# Mutating a minibinder against a UbiD family decarboxylase

The target is a UbiD family decarboxylase from Nitrososphaerota, possibly a single domain of it.

Target sequence: MSQIEAQYNEFTNAITQTVSNVDVNLLVKMMYLERKLPDAPPMVELVVDYNSGTNMQNKSEAIRAKYGFPMNVGEHGLTLVGQMGVPLVEEISKDRDIHFISGKATPASY

Starting binder: MEELEELLEQMKNADPETQSKIFKKIIKLIKKAKSKQEVKNMMSAIFNAFGKDFKFFDKIIEENS

Modelled complex:
Amino acid sequence: MSQIEAQYNEFTNAITQTVSNVDVNLLVKMMYLERKLPDAPPMVELVVDYNSGTNMQNKSEAIRAKYGFPMNVGEHGLTLVGQMGVPLVEEISKDRDIHFISGKATPASY
Amino acid sequence: MEELEELLEQMKNADPETQSKIFKKIIKLIKKAKSKQEVKNMMSAIFNAFGKDFKFFDKIIEENS
């Protein structure tokens, strides 16, 4: 493991200790892409995993009404796809019924 | 946040050995954070400070996407 990889791991581990319900690598990637391509939010596939017992129909309807992203709804979560920034992920993360948010970010090439 | 901003400013003008020591201090500050909002503010400040020149992590971030 290179020295830079070790420093990156220490950095992300420190963040995870406090922001434990969001994938830190996703956040860092989104911030990186926003820095490199400031004119367009990155394309994000956001995976939202909810706590047991959550009414997924209610959650999916609320998100669709508020944000309008294409989504797939599963038994315990949903997947959002679209151009979004860190502020939107932060807003979604405020929902106390969410267990963990993860996903992938790529450049908005379009 | 004031201590973080001072460390980030010192890091811009420091040699590589000093930069590594300062970065370890920054990591310790992140570990002391008590809320998600505080950590998010710290991440934003770090990325803003290194916006055009955040080369330390560019490769790792691209590889871990």
């Amino acid at each position: 493991m290179s020295q830079i990889e070790a420093q990156y791991n220490e950095f992300t581990n420190a963040i995870t200790q406090t922001v434990s319900n969001v994938d830190v690598n996703l956040l860092v990637k989104m911030m990186y892409l926003e820095r490199k391509l400031p004119d367009a939010p990155p394309m994000v596939e956001l995976v939202v995993d909810y706590n047991s017992g959550t009414n997924m129909q209610n959650k999916s309807e609320a998100i669709r009404a508020k944000y309008g992203f294409p989504m797939n709804v599963g038994e315990h979560g949903l997947t959002l796809v679209g151009q979004m920034g860190v502020p939107l992920v932060e807003e979604i993360s405020k929902d106390r019924d969410i267990h963990f948010i993860s996903g992938k970010a790529t450049p908005a090439s379009y | 946040m004031e201590e973080l901003e001072e460390l980030l400013e010192q890091m811009k003008n420091a040699d590589p050995e000093t930069q590594s020591k300062i970065f370890k201090k920054i990591i310790k500050l992140i570990k002391k954070a008590k809320s998600k909002q505080e950590v998010k503010n710290m991440m934003s400040a770090i990325f803003n400070a290194f916006g055009k020149d955040f080369k330390f992590f560019d490769k790792i971030i691209e590889e871990n996407s």

Every structure here is a computer model, and every effect on binding is predicted from those models rather than measured.

## Q37H and I60E

What do Q37H and I60E do to the starting binder?

The pair is predicted to be beneficial. The starting binder cannot be placed reliably on the target, whereas this design can. E60, in binder helix 4, lies against target I4, E5 and Y8, despite sharing a negative charge with E5. H37, in helix 3, makes no lasting contact. Neither mutation can be credited alone, and both enter the template, the best design so far, on which subsequent mutations are made.

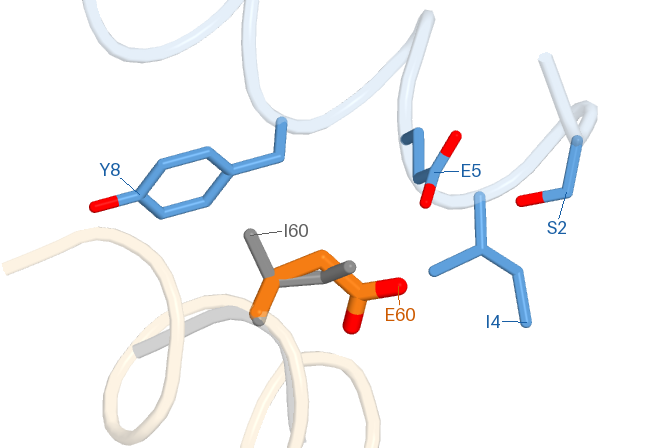
I60E beside target I4, E5 and Y8, with the old side chain in gray, the new one in orange and target residues in blue. The close-ups each come from a single predicted structure, whose polar contacts are dashed; the text counts only contacts that most of the models share.

## D58M

How does the binder fare with D58M in helix 4?

It comes out far behind in the prediction. D58 rests on target Y32 and forms a salt bridge with target K36, but with methionine the model finds no dependable binding position. A polar side chain may suit this spot better than a greasy one. The template keeps D58.

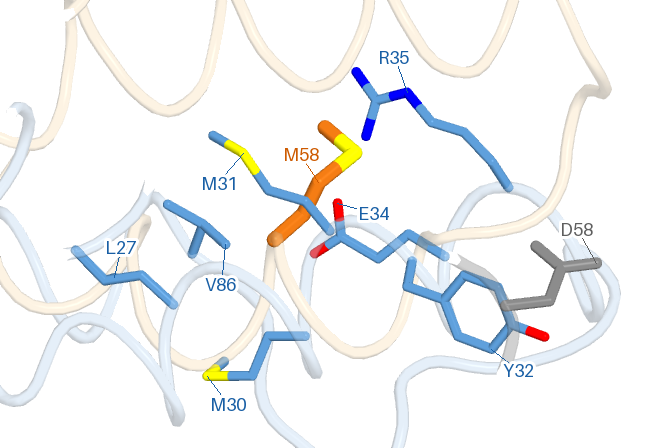
D58M overlaid on the template's pose, near target M31, Y32 and R35.

## K40L

What follows from K40L in helix 3?

This mutation is predicted to be beneficial. K40 forms a salt bridge with target E90. Leucine gives that up but still touches E90 and adds target L27 and V86, hydrophobic neighbors that probably suit it better than they suit lysine. Nearby, binder H37 gains a hydrogen bond to target E90, and binder K36 bonds to target S93, including its backbone. L40 joins the template.

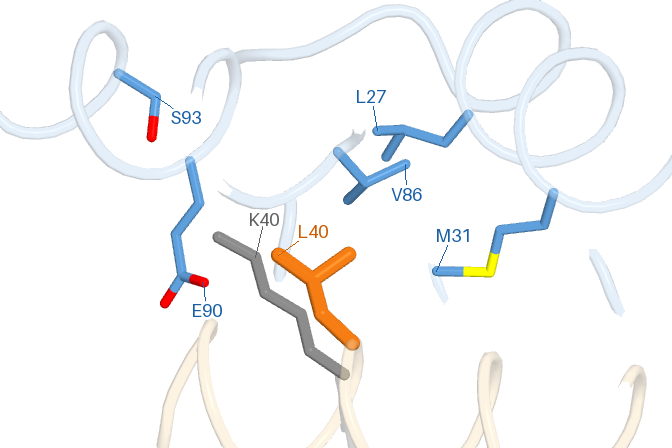
K40L with target L27, V86, E90 and S93.

## F23K

What is the effect of F23K in helix 2?

The prediction is strongly deleterious. F23 sits against target Q7 and F11, while lysine only grazes Q7. The binder shifts, losing the hydrogen bond from its S20 backbone to target Q7 and the salt bridge from its D58 to target K36. The aromatic ring seems to help seat helix 2, and it is retained.

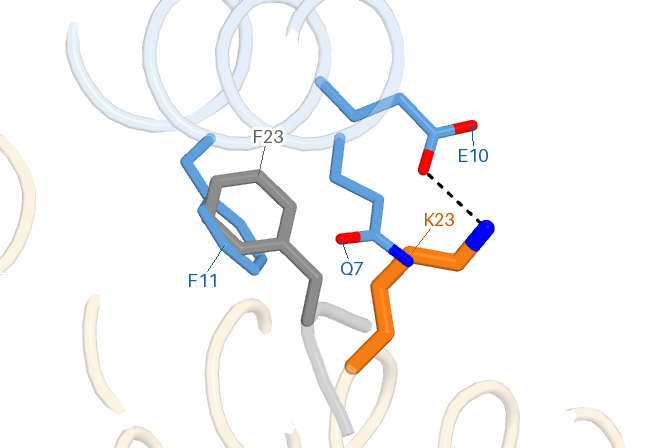
F23K near target Q7, E10 and F11, with the template overlaid on the new pose.

## I30N

And I30N, further along helix 2?

This design falls far behind the template in the prediction. I30 covers a hydrophobic patch formed by target F11, A14 and I15, and with asparagine the binder has no reliable placement. Burying an amide there would probably cost it its bonds to water without supplying new partners. I30 stays.

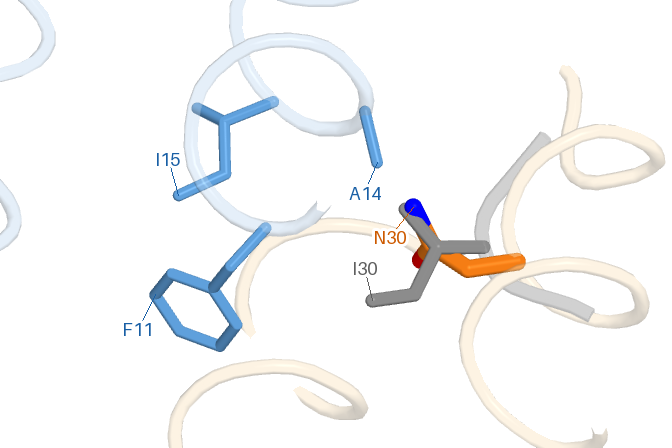
I30N facing target F11, A14 and I15.

## N48Y

What does N48Y do in helix 3?

It is predicted to be highly deleterious. N48 makes a hydrogen bond to target R35, and with tyrosine the model no longer settles on a binding arrangement. The large ring may be hard to accommodate, though that contact alone does not establish the cause. The template is unchanged.

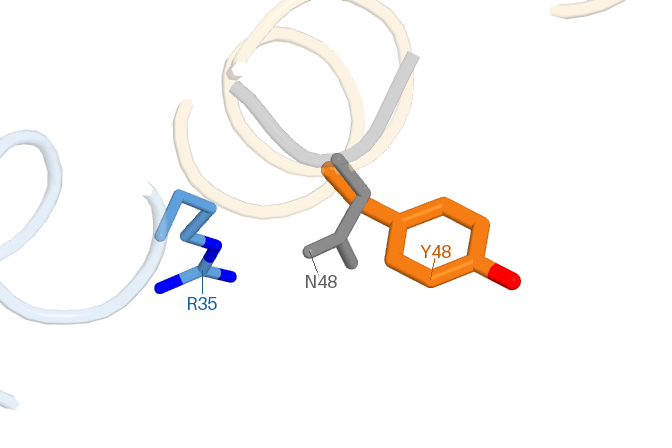
N48Y beside target R35, overlaid on the template's pose.

## I30M and N48K

How do I30M and N48K compare at those same positions?

Together they are predicted to be neutral. M30 keeps contact with target F11 and I15, though not A14, which fits a need for hydrophobic character here. K48 has no consistent partner, and binder L40 picks up target V19. Unless the mutations offset each other, the bond to target R35 is dispensable, so its loss alone is unlikely to explain N48Y. Neither mutation is carried forward.

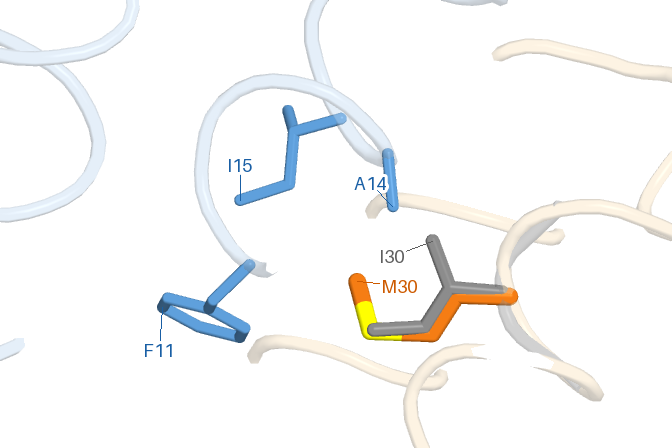
I30M against target F11, A14 and I15.

## A33N and V39W

What happens when A33N is combined with V39W?

The combination comes out far behind in the prediction. In the template, loop residue A33 brushes target T18, and V39 in helix 3 nestles against target I15, T18 and V19. The mutant cannot be positioned with confidence. Tryptophan could overfill the valine's space, but the asparagine may also contribute. Both are set aside.

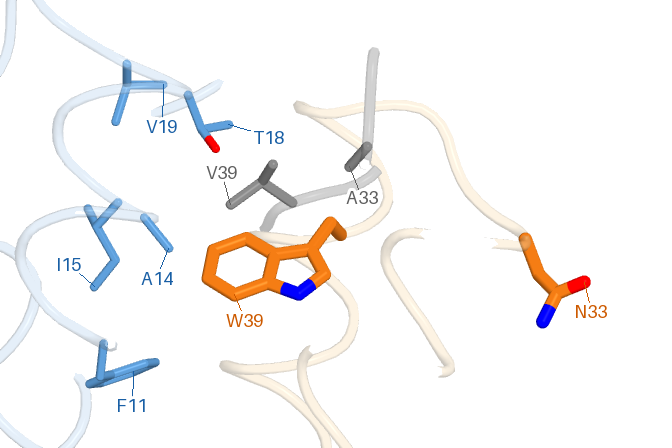
V39W and A33N near target A14, I15, T18 and V19.

## N64E

How does N64E, near the end of helix 4, affect the design?

It is predicted to be deleterious. N64 lightly touches target Y8 and N25, while glutamate holds no contact. Binder K24 gains a salt bridge with target E10, but binder F57 leaves target I4 and Q7, and the S20 backbone loses its bond to Q7. Extra negative charge near the target's acidic first helix may disturb the fit. The template keeps N64.

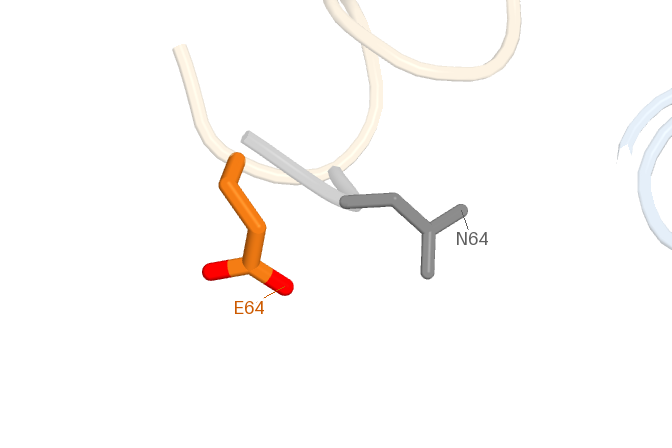
N64E with the template overlaid on the new pose and no target residue near enough to be drawn.

## F54L and F57P

Where do F54L and F57P leave the binder?

They leave it behind the template in the prediction. Loop residue F54 only skims target Y32, and leucine makes no steady contact. F57, in helix 4, spans target I4, Q7, Y8 and F11, whereas proline meets E5 and Y8. Amid other rearrangements, binder F23 trades target F11 for E10. Losing the broad ring at 57 is a plausible cause, but the mutations are not separated, and neither is kept.

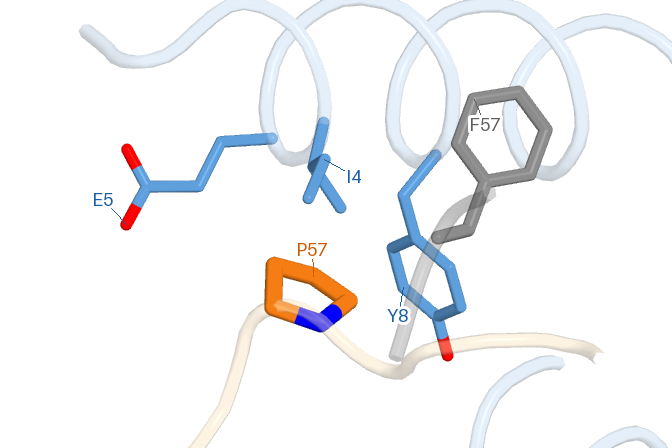
F57P beside target I4, E5 and Y8, with the template overlaid on the new pose.

## K36L and M43E

What comes of making K36L and M43E in helix 3?

A strongly deleterious effect is predicted, and the binder loses its defined position. Binder K36 touches target V19 and hydrogen bonds to target N21 and S93, bonds that a leucine side chain cannot make. M43 lies among target I15, L27, V28 and M31, an oily setting for a charged glutamate. Either mismatch could be responsible, and both original residues remain.

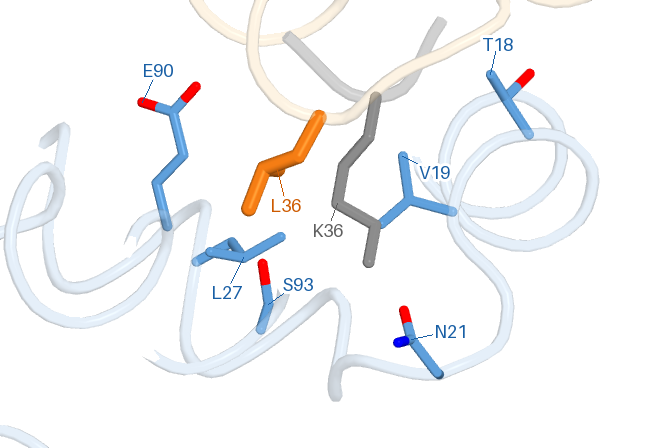
K36L near target V19, N21, E90 and S93.

## S20A

What difference does S20A make in helix 2?

Its predicted effect is neutral. The backbone of S20 hydrogen bonds to target Q7, while A20 only just reaches that residue. Elsewhere, binder E62 gains a salt bridge with target K29. The serine hydroxyl appears to contribute little, but the template stays as it is.

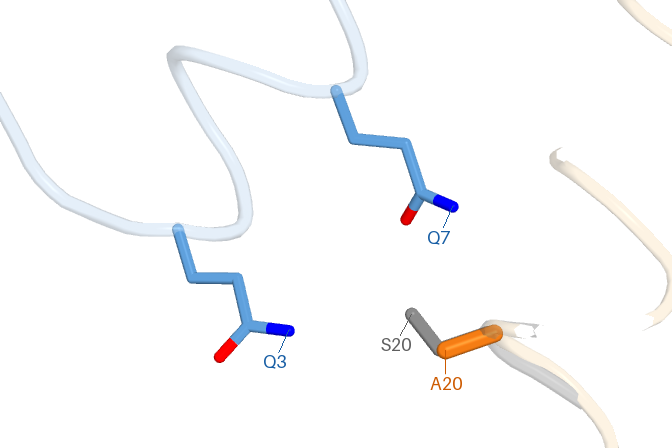
S20A next to target Q3 and Q7.

## I46W and I61F

How does the design respond to I46W and I61F?

It comes out well behind in the prediction, by a large margin. In helix 3, W46 presses on target F11, which I46 hardly reaches. In helix 4, however, I61 fits among target Y8, V28, K29 and Y32, and phenylalanine keeps only V28. Binder F57 also loses target I4. Either larger ring might push the helices out of register with the target, and neither is adopted.

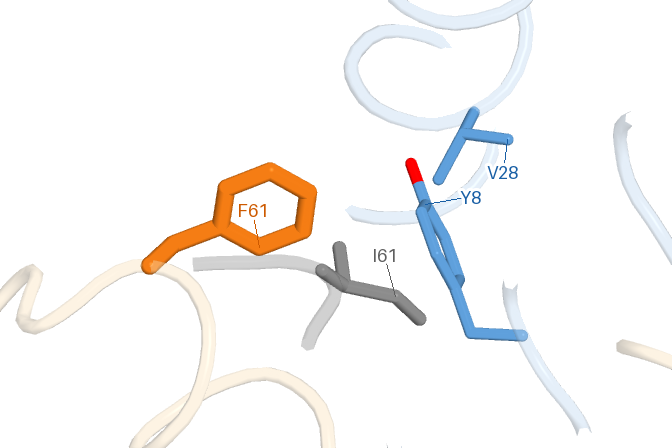
I61F near target Y8 and V28, with the template overlaid on the new pose.

## F56L and S65T

What about F56L together with S65T?

The prediction puts this design level with the template. Loop residue F56 grazes target I4 and Q7, and leucine settles against I4. At the binder's C-terminus, T65 still touches target K29 but lacks the hydrogen bond that S65 makes to it. Both mutations roughly preserve side-chain character, which may explain the tolerance. Neither goes forward.

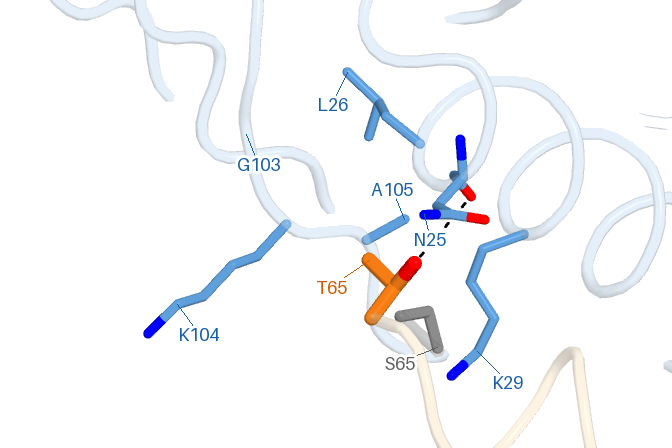
S65T near target N25, L26 and K29.

## K24S and I61K

What results from K24S and I61K?

The two are predicted to be deleterious. K24, in helix 2, has only a glancing contact with target Q7, and serine has none that lasts. K61 gives up isoleucine's hold on target Y8, V28, K29 and Y32, while binder F57 comes away from target I4 and Q7. Both this design and the one with I61F suggest that isoleucine fits this site well, though neither isolates it. The template is retained.

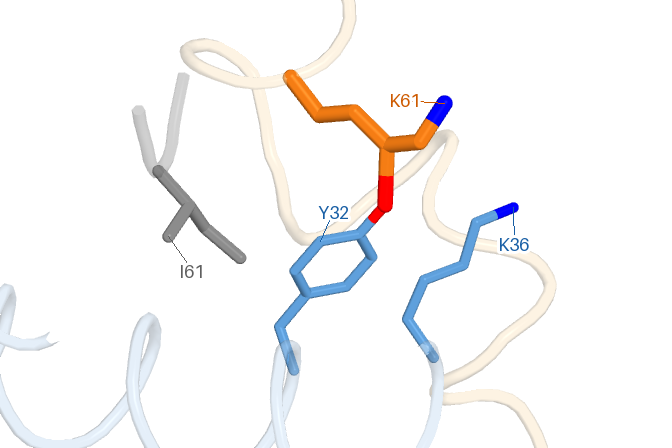
I61K with target Y32 and K36, the template overlaid on the new pose.

## S20M and N64R

How do S20M and N64R perform together?

They come out ahead in the prediction. M20 keeps the backbone hydrogen bond to target Q7 and lays its longer side chain along target Q3, I4 and Q7. Where N64 hardly engages, R64 forms a salt bridge with target E5, rests on Y8 and hydrogen bonds to N9. Given the result with N64E, positive charge seems to suit this spot. Each mutation adds contacts, so their shares are unknown, and both enter the template.

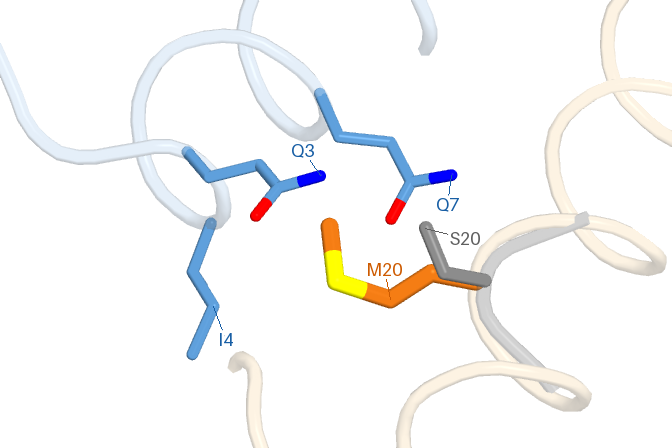
S20M alongside target Q3, I4 and Q7.

## S65V

What does S65V do at the C-terminus?

It is predicted to be deleterious. S65 touches target K29, and valine keeps that contact, adds target N25 and makes a backbone hydrogen bond to K29. Farther away, binder F47 loses target F11. The local contacts do not explain the result, and a fuller set of contacts need not mean better predicted binding. S65 stays.

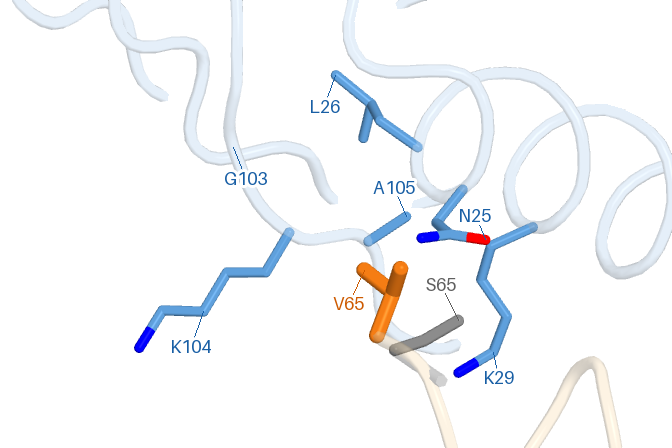
S65V beside target N25, L26 and K29.

## D58N and S65V

And if S65V is paired with D58N?

This design also comes out behind in the prediction. V65 again meets target N25 and K29. In the current template D58 rests on target Y32 without its earlier salt bridge, and asparagine makes only faint contact with Y32. The backbone of binder K31 also loses its bond to target Q17. Since S65V is deleterious alone, D58N cannot be assigned the blame. Neither is kept.

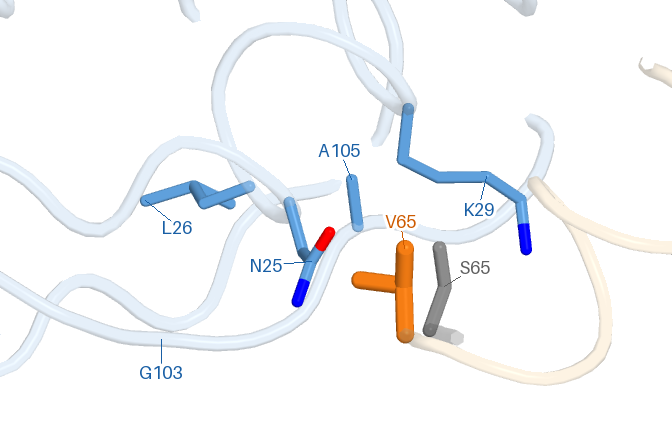
S65V near target N25 and K29 in the design that also carries D58N.

## The overall best design

The best design carries S20M, Q37H, K40L, I60E and N64R. It comes out far ahead of the starting binder in the prediction, with a confidently modelled interface.

Final binder: MEELEELLEQMKNADPETQMKIFKKIIKLIKKAKSKHEVLNMMSAIFNAFGKDFKFFDKEIEERS

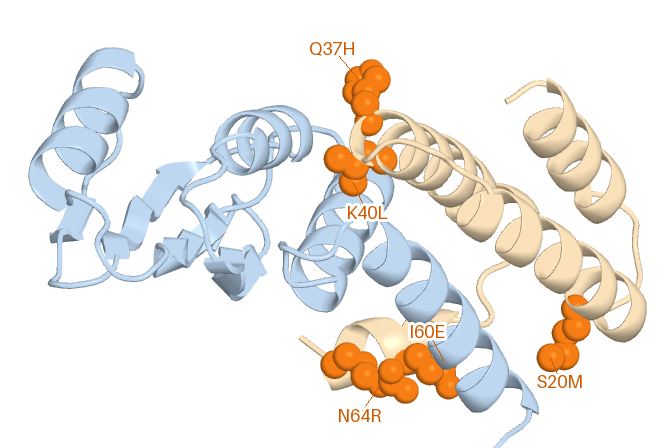
The final complex, with the target in pale blue, the binder in pale orange and the side chains that differ from the start as orange spheres.

## What does this target want from a binder?

The predictions favor a closely fitted hydrophobic center. Binder F23 and I30 cover the patch at target F11, A14 and I15, with an aromatic ring at 23 and isoleucine or possibly methionine at 30. Leucine at 40, facing target L27 and V86, is preferred even to a lysine with a salt bridge. Binder V39, M43, F57 and I61 extend the nonpolar contact toward target V19, M31, Y8 and Y32, although the evidence for them comes from paired mutations. Binder I27 and F47 also lie on target F11 but are untested.

Around this center, the models favor polar side chains that reach a partner: binder K36 at target N21 and S93, H37 at target E90, and R64 at target E5 and N9. The best design also has a long M20 and an acidic E60 along the target's first helix, and it keeps D58 beside target Y32.

The predictions disfavor lysine at binder position 23, asparagine at 30, tyrosine at 48, methionine at 58, glutamate at 64 and valine at 65. More tentatively, they argue against charge at 43 or 61, larger rings at 39, 46 or 61, leucine at 36 and proline at 57.